Engineer: The target is a HIT domain-containing protein from Gammaproteobacteria: MFSLDSRLQRDTHAIASLPLSELLLMNDSQYPWLILVPRRGDVRELVELSDEDQLQLQRESNAIAHLLLDKFAAAKLNIAALGNVVPQLHTHHIARYPNDAAWPAPVWGAVEPVSYGDDELQTCKQLIHAGLELFAAHWQV

The starting nanobody is: QVQLVESGGGLVQVGGSLRLSCVVSGSDFRFVPVGWYRQAPGKRREMVADISWLGRTKYAGSVKGRFTISRDNAKKTSYLQMNNVKPEDTGVYYCRLGKSNPYWGQGTQVTVSS

Computed backbone of the complex, before any changes:
């Protein structure tokens, strides 16, 4: 039975449900930072997903990558699964810019997070949803 | 090449207003923070105002309530509206793009006269 880890719930904003994954926005407005969480119970590592689910997760990840490159003009993407604190399988997709808050370091532990305000969140969600519409073909078989 | 060109500096009377502009070329302006800094004679460069890509602002305590930072992403321009200026506001004002590896403009002089 799938249940989203409480730390992910607390630290993110829910954006959308894709065919396999929940799409979350990390609550740090300094980076466009999206997270995919496959809706599979007791999955901690990518290799624990079926082959079909791994392929579907990659399709969804590709759509998120295109979204960040297009709608957020990312200069580089950082894509990673880091599970030492939250063991539930979740994949980070982060737009990076040479002059962002943390470049060239990874975002984890670099600077204090800055939460979205309500209007900021709405603006960010509008860009994300526009990108989801544009790149939906990547996750639709 | 990234270029930042400040304009709008000059002489202003105490209590007056001035608007500075910073036009950016050669960079993706839209998704990085922009800031204004100043350097008074004999002092270190100090933050005046900062604005995130989403419009969240921060101000130095000495200018809060008097200065307003804004950005126009379509024009790749940041503005600093300076109201009710004081002699202490005299200095060279610099536009900064980004935080890590920031780009700086050449600066524009603001002189507040009594």
């Amino acid at each position: 039975m799938f249940s989203l880890d409480s730390r992910l719930q607390r630290d993110t904003h829910a954006i959308a449900s894709l065919p396999l994954s929940e799409l979350l926005l990390m609550n740090d407005s300094q980076y466009p930072w999206l997270i995919l969480v496959p809706r599979r119970g007791d999955v901690r590592e990518l290799v624990e997903l079926s082959d079909e689910d791994q392929l579907q997760l990659q399709r969804e990840s590709n759509a998120i990558a295109h979204l960040l490159l297009d709608k957020f003009a990312a200069a580089k993407l950082n894509i990673a699964a880091l599970g030492n604190v939250v063991p539930q399988l979740h994949t980070h997709h982060i737009a990076r810019y040479p002059n962002d808050a943390a470049w060239p370091a990874p975002v984890w532990g670099a600077v204090e997070p800055v939460s979205y305000g309500d209007d900021e969140l709405q603006t960010c969600k509008q860009l994300i949803h526009a990108g989801l519409e544009l790149f939906a073909a990547h996750w639709q078989v | 090449q990234v270029q930042l060109v400040e304009s709008g500096g000059g002489l202003v009377q105490v209590g007056g207003s001035l608007r500075l502009s910073c036009v950016v070329s050669g960079s993706d302006f839209r998704f990085v923070p922009v800031g204004w800094y100043r350097q008074a004679p004999g002092k270190r460069r100090e933050m005046v105002a900062d604005i995130s890509w989403l419009g969240r602002t921060k101000y130095a305590g000495s200018v809060k309530g008097r200065f307003t930072i804004s950005r126009d992403n379509a024009k790749k321009t940041s503005y600093l509206q300076m109201n009710n200026v004081k002699p202490e506001d005299t200095g060279v004002y610099y536009c900064r793009l980004g935080k890590s590896n920031p780009y700086w403009g050449q600066g524009t002089q603001v002189t507040v006269s009594s």

Analyst: Every structure and outcome here comes from a model's prediction of the interface, with nothing measured in a lab.

Engineer: Numbering each chain sequentially, round one changes the binder's aspartate 28 to phenylalanine and serine 100 to tryptophan. What happens?

Analyst: Asp28 grazes target Ala73, while Ser100 hydrogen-bonds to the backbone of target Asp100, Ala101 and Trp103. Predicted affinity is far lower, with no reliable pose. Tryptophan may be too bulky against that loop, though either mutation could be responsible.

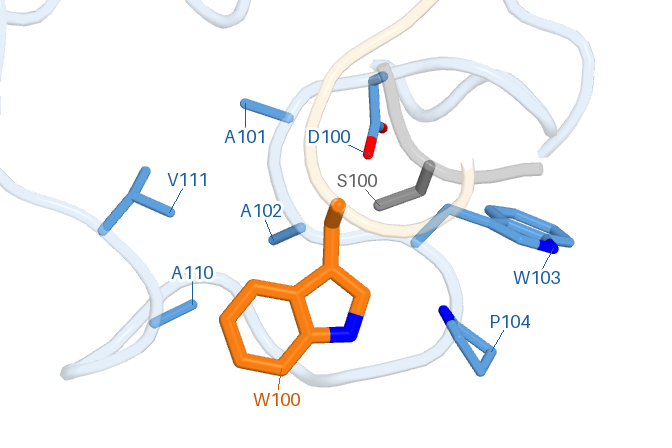
Serine 100 to tryptophan near target Asp100, Ala101 and Trp103, with the old side chain gray, the new one orange and the target blue. Each close-up shows one of several predicted models, with close polar atoms joined by dashes; the discussion ignores those that don't recur across predictions.

Engineer: What about serine 52 to aspartate, glycine 55 to glutamate, leucine 97 to valine and asparagine 101 to alanine?

Analyst: Ser52 and Gly55 brush target Glu120, Leu97 brushes target Asn99, and Asn101 hydrogen-bonds to the target's Pro98 backbone. Predicted binding is sharply reduced, and the model cannot place the binder confidently. Two new acids beside Glu120 would plausibly repel it.

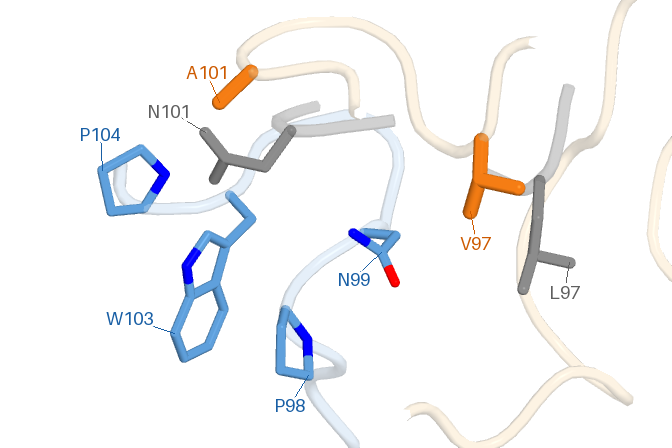
Asparagine 101 to alanine and leucine 97 to valine, with target Pro98 and Asn99.

Engineer: And phenylalanine 31 to isoleucine with tryptophan 53 to tyrosine?

Analyst: Both rings rest against target Phe72. Phe31 also meets target Ala73 and Tyr97, and Trp53 hydrogen-bonds to the target's Ser29 backbone. The variant scores far below the parent sequence, without a trustworthy pose. Smaller side chains may leave this aromatic patch poorly filled.

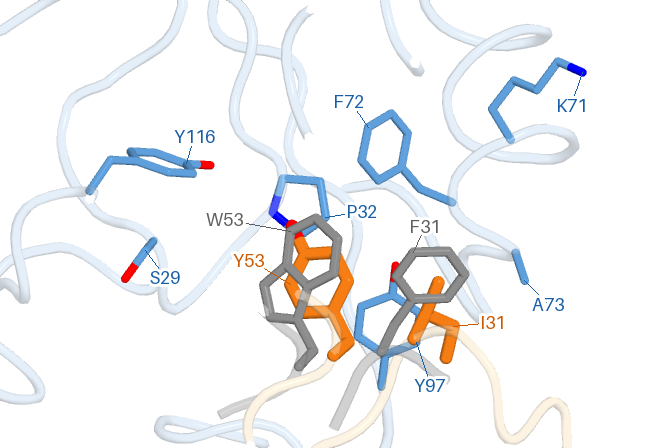
Phenylalanine 31 to isoleucine and tryptophan 53 to tyrosine, around target Ser29, Phe72 and Tyr97.

Engineer: How do leucine 54 to lysine and glycine 98 to threonine fare?

Analyst: Leu54 nestles against target Tyr116, Glu120 and Thr123; Gly98 skims target Asn99. Predicted affinity is much lower, and no convincing complex forms. Despite the nearby acid, position 54 may need nonpolar packing, or position 98 may lack room for a side chain.

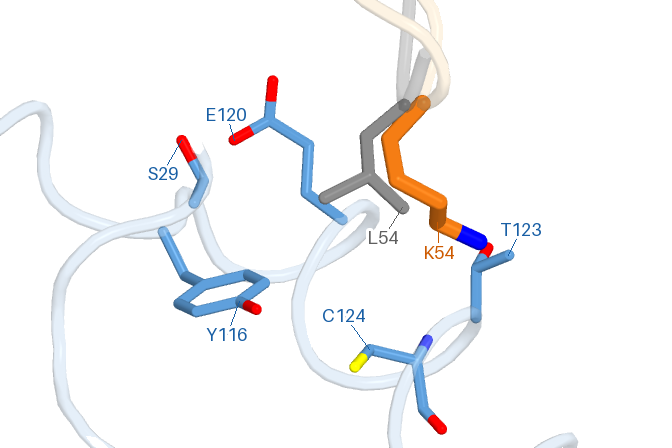
Leucine 54 to lysine, laid onto the earlier pose, near target Tyr116, Glu120 and Thr123.

Engineer: Round five is aspartate 28 to asparagine and leucine 97 to threonine. What does that do?

Analyst: The old residues only graze target Ala73 and Asn99, respectively. Predicted binding is improved, making this the parent sequence. Asn28 now lies against target Tyr97, while Thr97 stays peripheral. Binder Tyr103 gains contact with target Asn99, and binder Asn101 takes over from Ser100 in bonding to the target's Trp103 backbone. Removing a charge may ease packing at 28, but neither mutation is isolated.

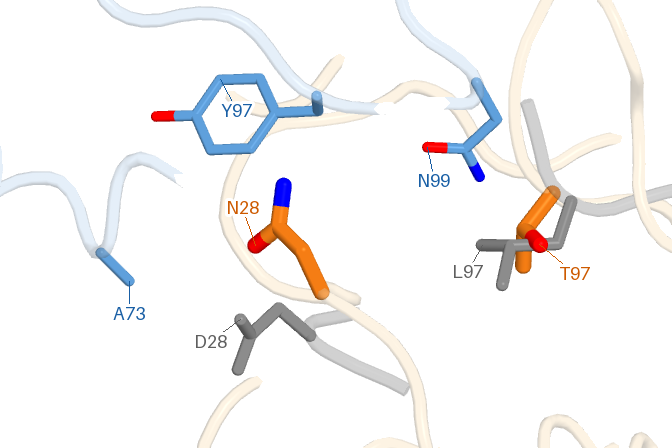
Aspartate 28 to asparagine and leucine 97 to threonine, with target Ala73, Tyr97 and Asn99.

Engineer: What comes of serine 52 to asparagine and asparagine 101 to arginine?

Analyst: Ser52 is at the edge of target Glu120, and Asn101 bonds to the backbone of target Pro98 and Trp103. Predicted affinity is higher, so both carry forward. Asn52 hydrogen-bonds to Glu120, while Arg101 only brushes target Trp103 and Pro104. Backbone pairing shifts from binder Lys99 with target Asn99, and Ser100 with target Asp100, to Gly98 with Asn99 and Ser100 with Ala101. The new bond or the shifted CDR3 loop could explain the gain.

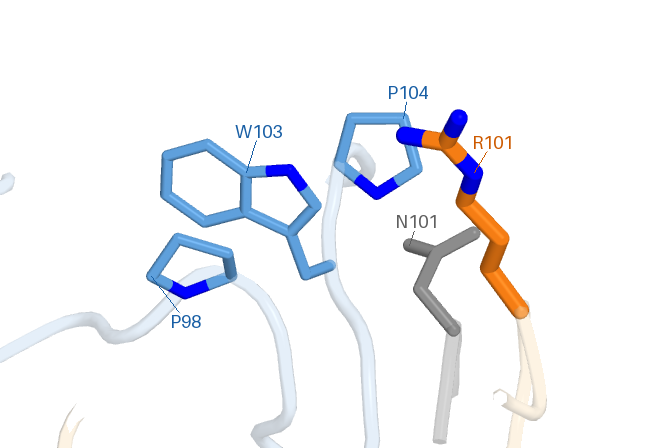
Asparagine 101 to arginine beside target Pro98, Trp103 and Pro104.

Engineer: Suppose we take serine 27 to phenylalanine, phenylalanine 31 to leucine, valine 32 to glutamine and lysine 99 to tyrosine?

Analyst: On the target, Ser27 hydrogen-bonds to Asn99, Phe31 contacts Phe72, Tyr97 and Leu127, Val32 covers Tyr97, Asn99 and Asp100, and Lys99 meets Ala101 and Val111. This scores far below the parent sequence, with no dependable pose. Losing a ring and a hydrogen bond while making position 32 polar probably disrupts CDR1's fit.

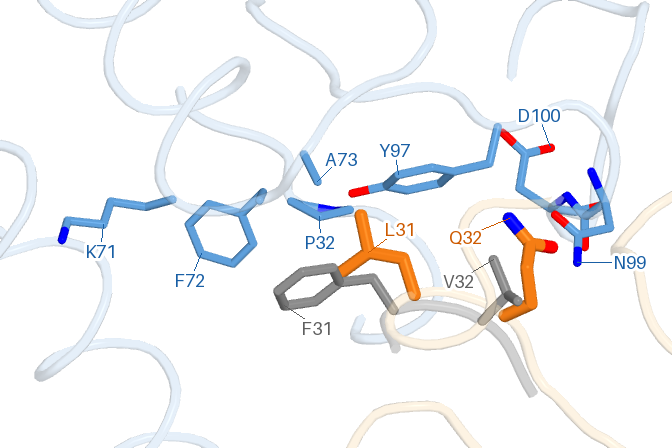
Phenylalanine 31 to leucine and valine 32 to glutamine, laid onto the earlier pose, near target Phe72, Tyr97 and Asn99.

Engineer: And serine 27 to isoleucine, phenylalanine 31 to tryptophan, asparagine 52 to isoleucine and tyrosine 103 to threonine?

Analyst: Ser27 and Phe31 sit as just described. Asn52 bonds to target Glu120, and Tyr103 lies on target Pro98 and Asn99, bonding to the proline's backbone. Predicted binding is greatly reduced, leaving the placement uncertain. Isoleucine side chains cannot hydrogen-bond, and tryptophan may overfill the Phe31 site.

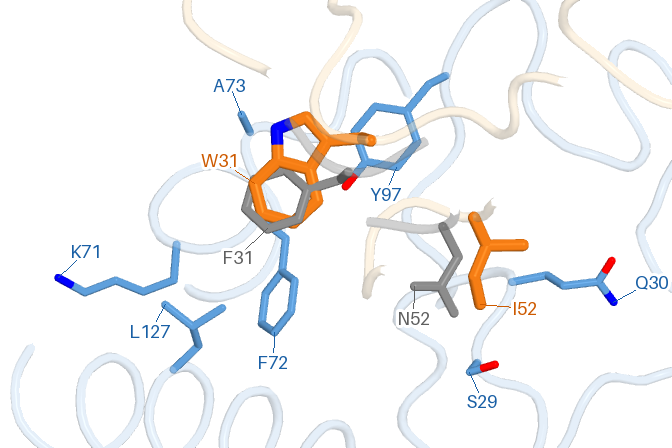
Phenylalanine 31 to tryptophan and asparagine 52 to isoleucine, with target Ser29, Phe72, Tyr97 and Leu127.

Engineer: What about valine 32 to isoleucine, leucine 54 to aspartate, glycine 98 to threonine and tyrosine 103 to tryptophan?

Analyst: Val32, Gly98 and Tyr103 all contact target Asn99, and Leu54 sits against target Tyr116, Glu120 and Thr123. Predicted affinity is far lower, with no credible pose. Aspartate would face an acid and give up nonpolar packing. Threonine 98 also appears in round four, so it is another suspect.

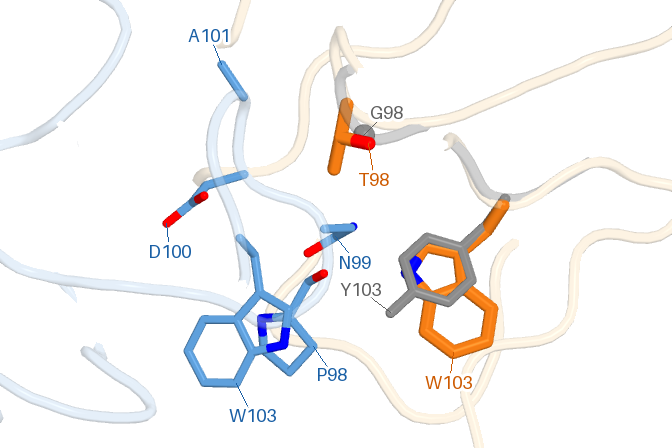
Tyrosine 103 to tryptophan and glycine 98 to threonine, laid onto the earlier pose, near target Pro98 and Asn99.

Engineer: Round ten brings asparagine 28 to glutamine, arginine 56 to lysine, glycine 98 to arginine and arginine 101 to valine. How does it compare?

Analyst: On the target, Asn28 contacts Tyr97 and Asn99, Gly98 pairs with the Asn99 backbone, and Arg101 skims Trp103 and Pro104. Arg56 makes a salt bridge with target Glu120 and bonds to the Ser115 backbone. The variant scores far below the parent sequence and finds no settled pose. Lysine keeps the charge but may not reach both partners, and arginine may crowd position 98.

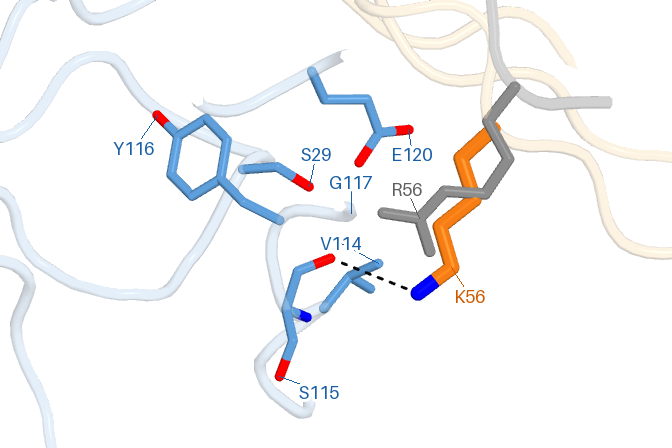
Arginine 56 to lysine near target Ser115 and Glu120.

Engineer: What happens with lysine 99 to arginine and serine 100 to glycine?

Analyst: Lys99 rests on target Ala101 and Val111; Ser100 bonds to the Ala101 backbone and touches target Ala102. Predicted binding is reduced, so the parent sequence stays. Arg99 pairs with the target's Asp100 backbone but loses Val111, and Gly100 keeps only its backbone bond to Ala101. Binder Asn52 and Arg56 also lose some contact with target Glu120. The looser packing may account for the drop.

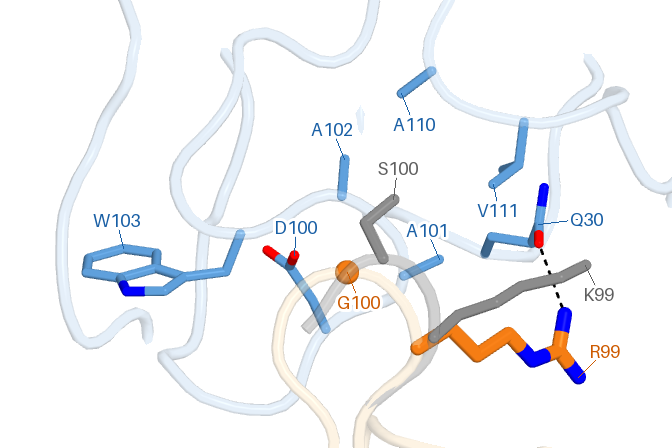
Serine 100 to glycine and lysine 99 to arginine, with target Asp100, Ala101, Ala102 and Val111.

Engineer: And those same two mutations plus valine 32 to leucine and threonine 97 to phenylalanine?

Analyst: Val32 lies across target Tyr97, Asn99 and Asp100, and Thr97 touches and hydrogen-bonds to Asn99. Predicted affinity is higher, and all four enter the parent sequence. Leu32 keeps valine's partners, Phe97 and Arg99 bond to target Asn99 through their backbones, and Gly100 makes little contact. Binder Gly98 loses its pairing, and Asn52 its hydrogen bond. Comparison with round eleven points to Leu32, Phe97 or both, perhaps because larger nonpolar side chains seat the loops better.

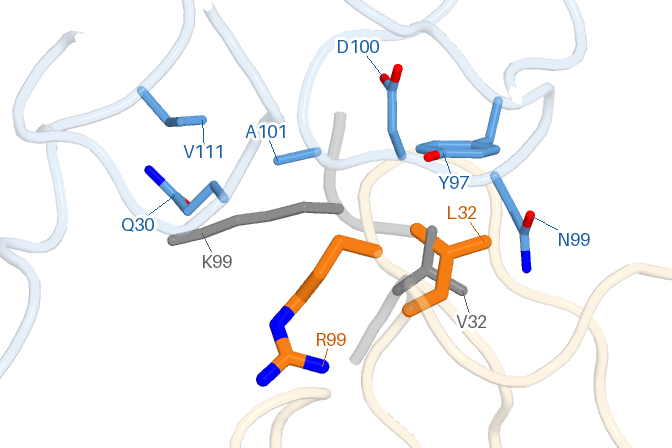
Valine 32 to leucine and lysine 99 to arginine, near target Tyr97, Asn99, Asp100 and Ala101.

Engineer: What about phenylalanine 31 to tyrosine with tryptophan 53 to tyrosine?

Analyst: Phe31 is surrounded by target Phe72, Ala73, Tyr97 and Leu127. Trp53 meets target Cys124 and Leu127 and bonds to the Ser29 backbone. Predicted binding is heavily reduced, with no reliable placement. A hydroxyl may suit the Phe31 site poorly, but tyrosine 53, shared with round three, could explain both results.

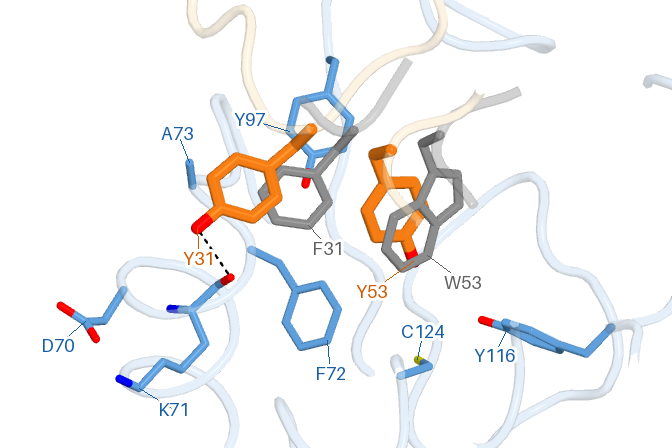
Phenylalanine 31 to tyrosine and tryptophan 53 to tyrosine, with target Phe72, Ala73, Tyr97 and Cys124.

Engineer: How about leucine 32 to valine, phenylalanine 97 to leucine, glycine 100 to arginine and arginine 101 to aspartate?

Analyst: Leu32 and Phe97 both engage target Asn99, Gly100 grazes target Asp100 and Ala101, and Arg101 leans on target Pro104. Predicted affinity is much lower, and the pose is uncertain. Shrinking 32 and 97 may undo round twelve's gain, while arginine could crowd position 100.

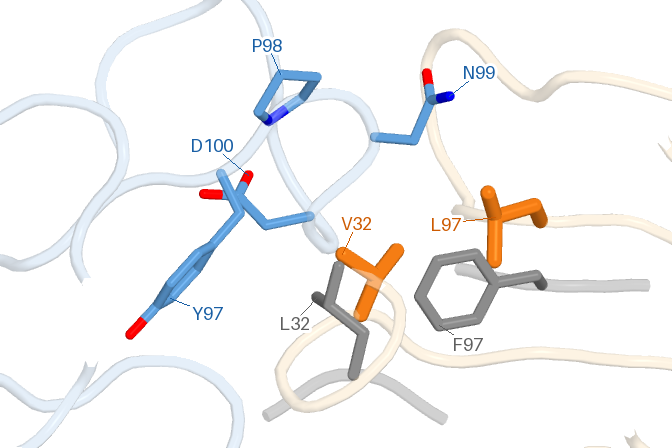
Leucine 32 to valine and phenylalanine 97 to leucine, beside target Tyr97, Asn99 and Asp100.

Engineer: And asparagine 52 to serine, phenylalanine 97 to leucine, glycine 100 to serine and arginine 101 to proline?

Analyst: Asn52 now only brushes target Glu120, and the other three sit as just described. This scores far below the parent sequence. Yet Ser52 bonds to target Glu120, Ser100 to target Asn99, Asp100 and Trp103, and Pro101 to Asn99. Leu97 has no steady contact, and binder Leu32 loses target Tyr97 and Asn99. That lost packing may outweigh the added hydrogen bonds.

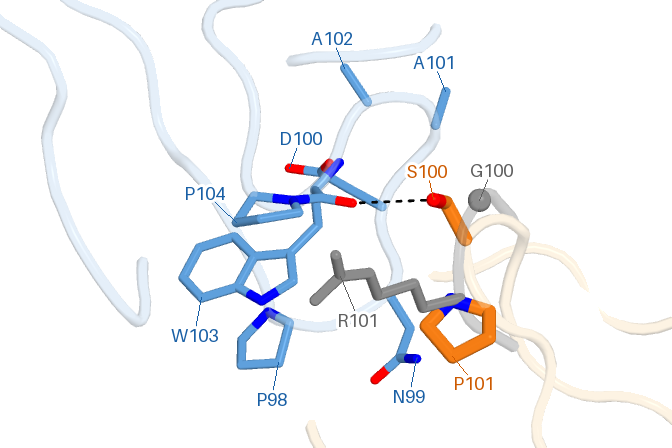
Glycine 100 to serine and arginine 101 to proline, along target Asn99, Asp100, Trp103 and Pro104.

Engineer: Which design comes out best?

Analyst: Round twelve's, which also carries the mutations from rounds five and six. Its interface is confidently modelled, and its predicted affinity is far higher than the starting design's: QVQLVESGGGLVQVGGSLRLSCVVSGSNFRFLPVGWYRQAPGKRREMVADINWLGRTKYAGSVKGRFTISRDNAKKTSYLQMNNVKPEDTGVYYCRFGRGRPYWGQGTQVTVSS

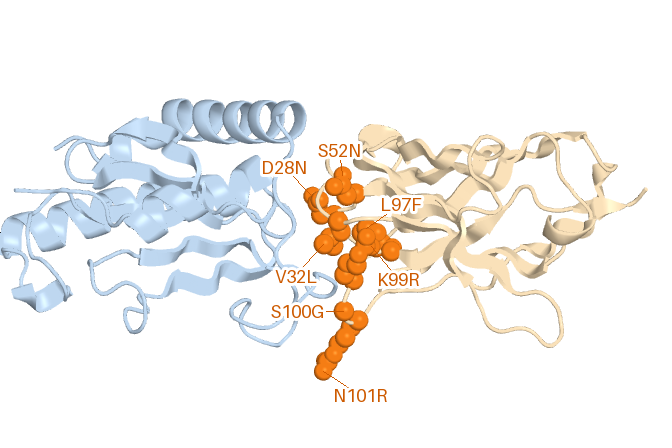
The final complex, with the target pale blue, the binder pale orange and side chains that differ from the start as orange spheres.

Engineer: So what does this target want from a binder?

Analyst: The predictions favor binder Phe31 and Trp53 against the nonpolar patch around target Phe72, Tyr97 and Leu127. They favor Leu54 against target Tyr116 and Thr123, and Arg56 bridging target Ser115 and Glu120. At the target's Asn99 loop, they favor Leu32 and Phe97 as a pair, backbone bonds from CDR3, and small residues at binder positions 98 and 100. Neutral asparagines at 28 and 52 and arginine at 101 also accompany gains.

They disfavor acids facing target Glu120, a charge at binder position 54, replacing Phe31 or Trp53, and trading packing for hydrogen bonds. Because every round combines mutations, each single-position preference remains an inference.